The target is a ketosteroid isomerase-like protein from Pseudomonadota.

Target sequence: MSITDPEQRVWLTEGGIELDAEQSPWHRRSTPNEEEIAMPALDEAFDEFMKRRESVSLDYINGNSATLIGISTAHDPATFFPPSGDLIEGAVAVNASNEKGAILFREGSTGGFEVLQSWSEGNLGFWTGLQRAKIRMAGQDREVPMSLRVTEVFRREEGEWKLVHRHADILKSSP

Starting minibinder: MLSDEEIIKNSEDEADEAMAYIRFKKKYGGIEKLLELIEKAKEEGDPELEEFLIRALVARSIN

The two are predicted to dock like this:
């Protein structure tokens, strides 16, 4: 199969239109015979979504899991490989683990992503890069630094990007 | 069996720190145990151990 189901992915993921963040995906204005259907919110460009994913991370390390749950799949399969070396498998288990874990983070944490690679085609997208954060935990005076290597895979479900896999581990300092 | 103290002593630089997170998690897995150990490190006045244990806690769930 060349790439995708022919009925629905006719050009969404091929390089033909090559939707990027600054050009409205399809539309706009552009192909008069294909109406600009009101799908821009449902077809959030992956580059725009990545900025939102970074904001969701900031919410999480400040103790708020709601936005992370909102962009996480509710459907199996889903997986999470945290830096602790665990395997958490299943959408329910991953979401429950993330919800429980957020309680330990407190306001004042900072962090962000350095995207080294990202790509999307059709209903699949991923990024690989670094996440650096300074973390404040409930009950602790100490702010702790964390530097991570991260890969995440997203699937578009009902027009929205959903996290289906996160792999993160400790970035060793140089040498 | 390595004690908690011995695990920490064996991880004296940044390269060992990543491996120490992994080994600690395999040995002491539970969040409740980590929280207990953090409290003990505070009571003992051991800030290096305290920071390591807090990082181990963060490493379980950071998103």
């Amino acid at each position: 199969m060349s790439i995708t189901d022919p009925e629905q992915r006719v050009w969404l993921t091929e390089g033909g239109i090559e939707l990027d963040a600054e050009q409205s995906p399809w539309h706009r204005r552009s192909t008069p015979n294909e109406e600009e259907i009101a799908m821009p919110a449902l077809d959030e460009a992956f580059d725009e979504f990545m900025k939102r994913r970074e904001s969701v991370s900031l919410d999480y390390i400040n103790g708020n899991s709601a936005t992370l749950i909102g962009i996480s799949t509710a459907h199996d399969p889903a997986t999470f490989f945290p830096p602790s070396g665990d395997l958490i498998e299943g959408a329910v288990a991953v979401n429950a683990s993330n919800e429980k874990g957020a309680i330990l983070f407190r306001e004042g944490s900072t962090g962000g992503f350095e995207v080294l690679q990202s790509w999307s085609e059709g209903n699949l997208g991923f990024w690989t890069g670094l996440q650096r954060a300074k973390i404040r935990m409930a009950g602790q005076d100490r702010e702790v630094p964390m530097s991570l290597r991260v890969t995440e895979v997203f699937r578009r479900e009902e027009g929205e990007w959903k996290l289906v896999h996160r792999h993160a581990d400790i970035l060793k300092s140089s040498p | 069996m390595l004690s908690d103290e011995e695990i920490i002593k064996n991880s004296e630089d940044e390269a060992d720190e990543a491996m120490a997170y992994i080994r600690f998690k395999k040995k002491y897995g539970g969040i409740e145990k980590l929280l207990e150990l953090i409290e003990k490190a505070k009571e003992e006045g051991d800030p290096e151990l305290e920071e390591f244990l807090i990082r181990a806690l963060v490493a379980r769930s950071i998103n």

The structures here are computed rather than measured, as is every verdict on whether a change helps, harms or preserves binding.

What does V58A/R60M do to the starting binder?

Result: The predicted effect is positive, and this mutant becomes the incumbent. Both mutations sit in the binder's fourth helix. A58 keeps valine's contacts with target F105 and M137 but gives up I135 and M146, while M60, like the arginine, only grazes the target. Binder I62 now reaches target I61 and F105, so the smaller residue at 58 may let the tail settle closer.

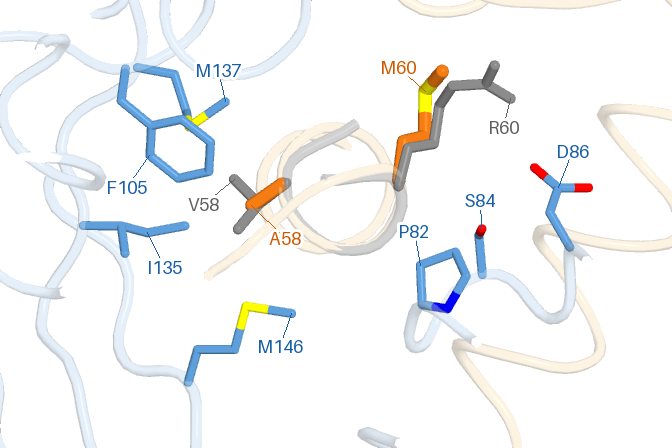
V58A/R60M near target F105, M137 and S84, with old side chains gray, new ones orange and target residues blue. These views use one predicted model apiece and draw its polar contacts as dashes; a bond that most other predictions lack is treated as absent in the text.

How does E50Y/M60W compare?

Result: The predicted effect is strongly negative. No reliable bound structure emerges, so the new contacts are unknown. Tyrosine cannot reproduce the salt bridge from binder E50 to target R142, and tryptophan adds bulk at the interface's edge. Either could be responsible.

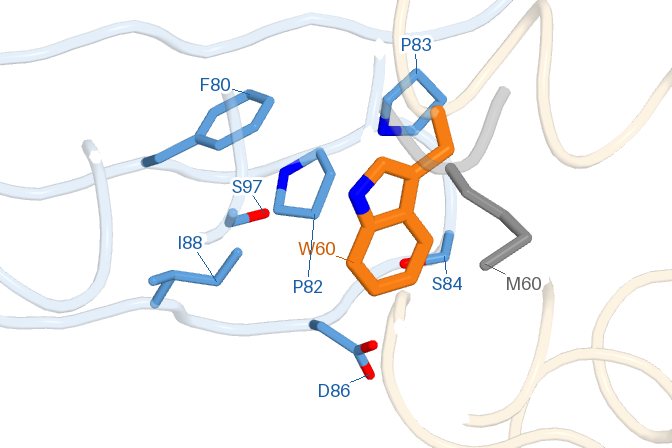
M60W beside target P82, P83 and S84.

What comes of D16N/A18E/A59I?

Result: This mutant fares far worse in the prediction. Binder N16 and E18 find no lasting partner. I59 extends to target M146 and I170, but alanine's backbone hydrogen bond with target S84 disappears, as does the one from binder I62 to target R166. The added hydrophobic contact may not repay those losses.

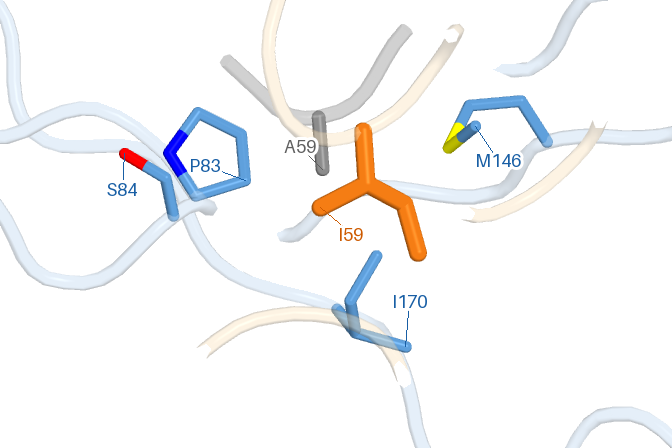
A59I with target P83, S84, M146 and I170.

What about Y21A/E50D?

Result: Again the predicted effect is sharply negative, and the binder cannot be placed with confidence. Alanine removes the ring that rested against target S84. Aspartate keeps the charge at binder position 50 but is shorter, perhaps too short to pair well with target R142.

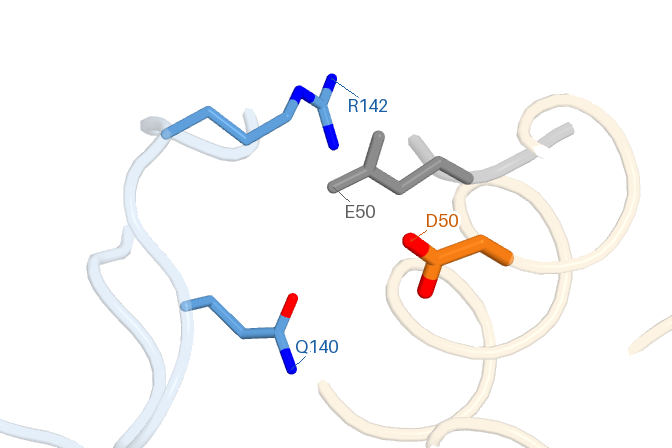
E50D near target Q140 and R142.

Does I8V/E51D make a difference?

Result: The predicted effect is neutral. Binder position 8, in the first helix, stays clear of the target. D51 remains against target V144 and takes over the salt bridge to R142 from binder E50, which looks like an even trade.

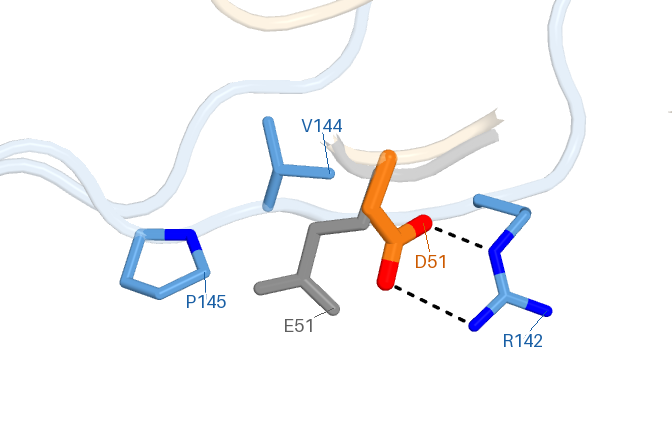
E51D beside target R142, V144 and P145.

What happens with I31V/S61F?

Result: The predicted effect is favorable, and both mutations are carried forward. Binder F61 preserves serine's backbone hydrogen bond to target Y60 and its contact with G101, while its ring also covers K100, L104 and F105. V31, in the binder's third helix, rests more firmly on target L104. Burying this largely nonpolar patch is a plausible source of the gain.

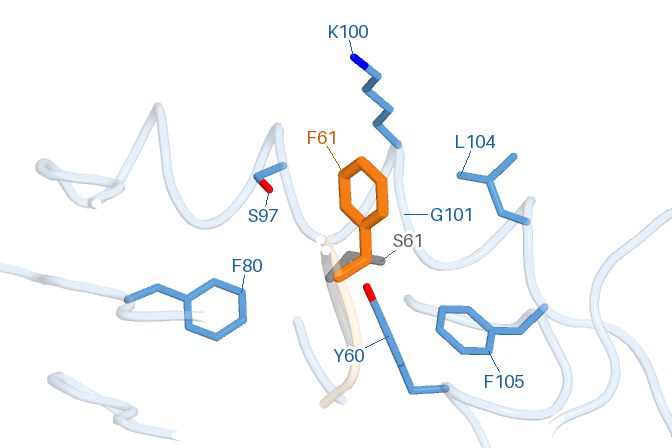
S61F among target Y60, K100, G101, L104 and F105.

How does the incumbent respond to E14N/I22V/E39A?

Result: Predicted binding is essentially unchanged. Binder N14 loses glutamate's contact with target K172 and its hydrogen bonds to S173, suggesting these were dispensable. V22 only brushes target S84, and A39 gives up faint contacts with target G139 and Q140.

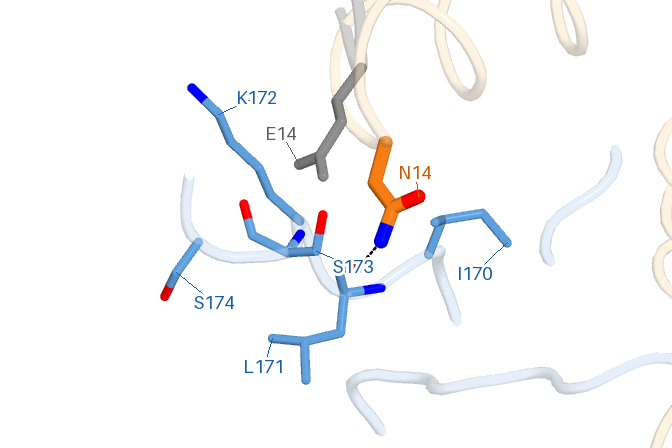
E14N near target K172 and S173.

What is the effect of Y21I/L37A/A59I?

Result: It is predicted to be positive, giving a new incumbent. Binder I59 lies against target P83, S84, M146 and I170, this time keeping the backbone hydrogen bond to S84. I21 touches target I170 as the tyrosine did, A37 has no lasting contact, and binder N63 gains a hydrogen bond to target R53. A59I also appeared in a much poorer mutant, so its value seems to depend on its surroundings.

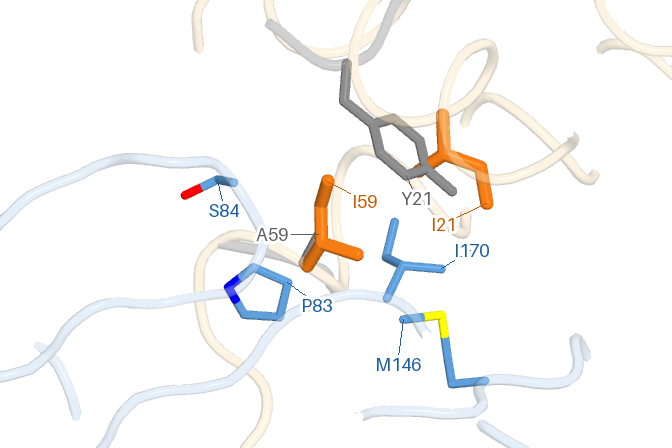
A59I and Y21I with target P83, S84, M146 and I170.

Where does L35Y/M60V leave the design?

Result: Far behind the incumbent, by prediction. The local changes look mild: binder Y35 skims target K100 instead of Q140, and V60 sits against target S84. Farther away, however, binder E50 loses target R142 and E51 loses V144, hinting that the fourth helix has shifted.

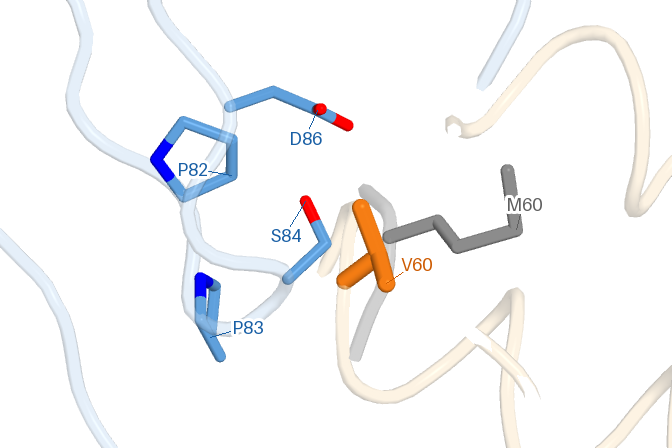
M60V beside target P82, S84 and D86.

What does E39L/E51D/I59L do?

Result: The predicted effect is negative. Binder L39 makes no lasting contact, and D51 again takes the R142 salt bridge from E50, now letting go of target V144. L59 retains target P83, M146 and I170 but loses S84 and its backbone hydrogen bond. Since E51D was tolerated earlier, leucine's different branching is a reasonable suspect.

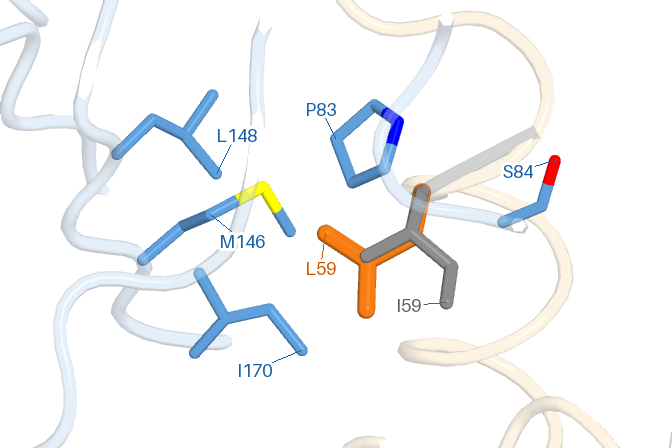
I59L with target P83, S84, M146 and I170.

How does D16Q/E50Q turn out?

Result: A large negative effect is predicted. Both mutations remove an acid that lay against a basic target residue. Binder Q16 leaves K172, and Q50 trades the R142 salt bridge for a hydrogen bond to Q140. Glutamine is about glutamate's size, so the missing charge is the likely problem.

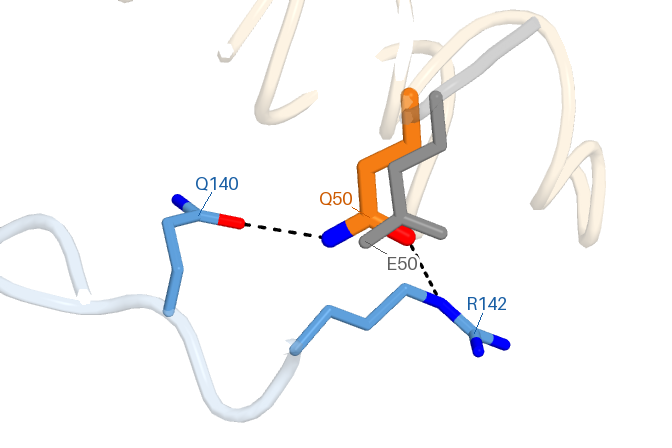
E50Q near target Q140 and R142.

And L35M/I62V?

Result: The prediction is strongly negative. Binder M35 hardly reaches the target. In the tail, V62 keeps target I135, M146, L148 and the backbone hydrogen bond to R166, exchanging P83 for I61 and F105. Binder E51 and R55 lose their contacts with target V144 and M146. The smaller side chain may reseat the helix, though the contacts do not fully explain so large a drop.

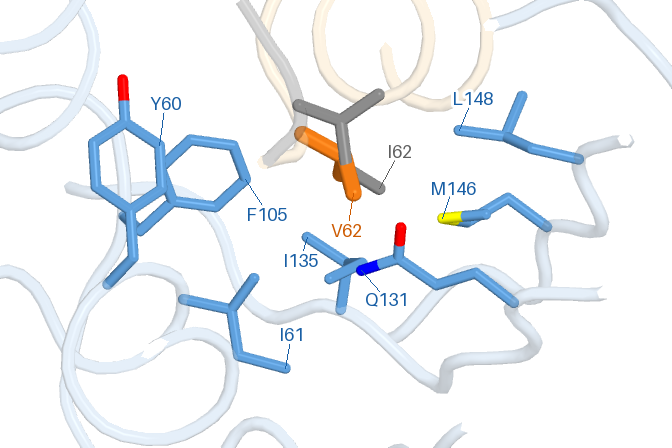
I62V among target I61, F105, I135, M146 and L148.

What follows from A15G/A18E?

Result: This pair has a positive predicted effect and joins the incumbent. Binder E18, in the second helix, keeps alanine's contact with target I170, reaches K172 and hydrogen bonds to S173. G15, in the preceding loop, has no lasting contact. E18 found no partner in its earlier mutant, so glycine's flexibility or the intervening mutations may help position it.

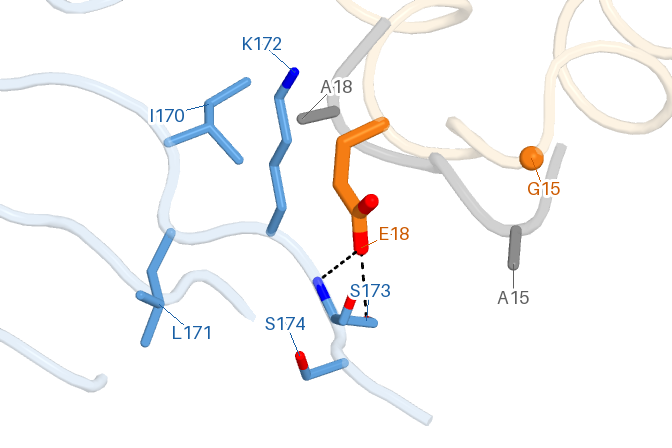
A18E and A15G near target I170, K172 and S173.

How does E50T/M60H/I62Y fare?

Result: Its predicted effect is heavily negative, despite new hydrogen bonds from binder H60 to target S84 and from Y62 to the backbone of target R132. Y62 reaches toward target Q131 and A133 but leaves P83, and T50 cannot keep the R142 salt bridge. The lost charge pair, the bulkier tail or both may outweigh the additions.

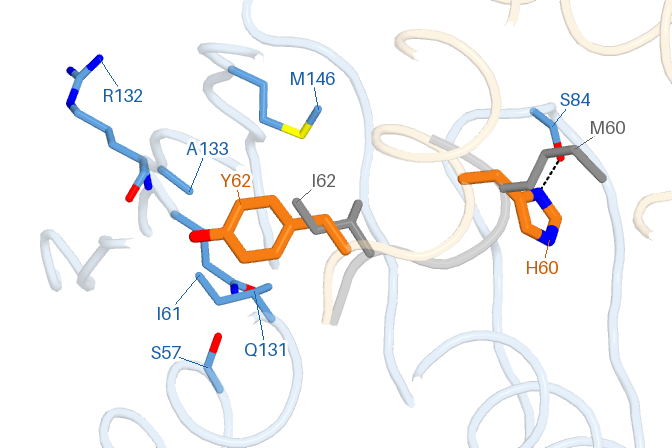
I62Y and M60H with target S84, Q131, R132, A133 and M146.

Does K25S/G30T/P47D change the prediction?

Result: The net effect is about neutral. Binder S25 gives up lysine's salt bridge to target D86, while D47, early in the fourth helix, forms one with target R142. T30 stays off the interface. The gain and loss may simply cancel.

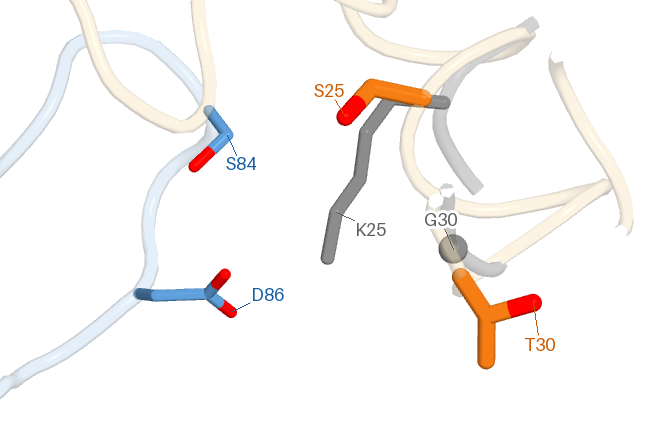
K25S and G30T with target S84 and D86.

What about N10I/P47D?

Result: Here the predicted effect is negative. Binder D47 again pairs with target R142, I10 makes no lasting contact, and binder A58 loses target F105. The contacts offer no clear cause, but another acid at R142 does not guarantee a gain.

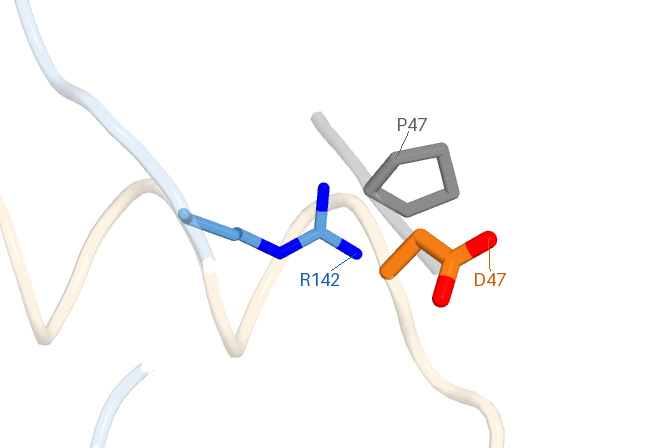
P47D beside target R142.

The best design is therefore the incumbent that gained A15G/A18E. It carries A15G/A18E/Y21I/I31V/L37A/V58A/A59I/R60M/S61F, has a confidently modelled interface and is predicted to bind far better than the starting design.

Final sequence: MLSDEEIIKNSEDEGDEEMAIIRFKKKYGGVEKLLEAIEKAKEEGDPELEEFLIRALAIMFIN

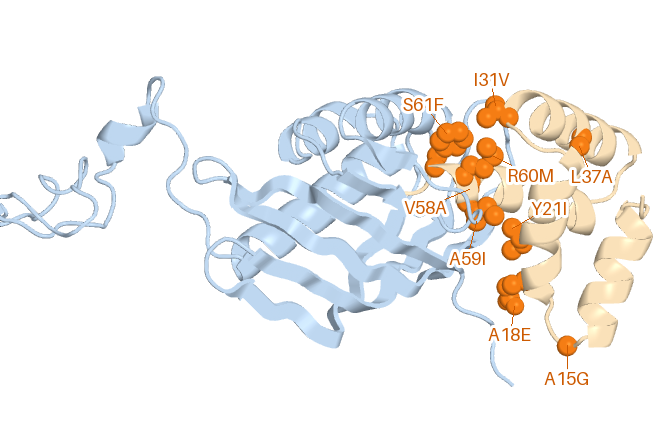
The whole final complex, with the target pale blue, the binder pale orange and side chains that differ from the start as orange spheres.

What does this target want from a binder? The predictions favor a hydrophobic fourth helix and tail, with polar contacts around them, although mutations were always tested in groups and individual credit is inferred. The favored core has a small residue at binder 58 against target F105 and M137, isoleucine at 59 between P83, M146 and I170, and phenylalanine at 61 over L104 and F105. Isoleucine at 62 fits against target I135, M146 and L148; mutants with valine or tyrosine there fared much worse. Binder I54, R55, L57 and N63 also line the interface but were never varied.

At the edges, the predictions favor glutamate at binder 50 facing target R142, since every mutant replacing it fell far behind. They also favor glutamate at 18 near target K172 and S173, in company with G15 and I21. Methionine remains the choice at binder 60, where tryptophan, valine and histidine each appeared only in much poorer mutants.

Avoid changes that cost the backbone hydrogen bonds from binder 59 to target S84 or from 62 to R166, and do not assume that an extra hydrogen bond or salt bridge will improve predicted binding.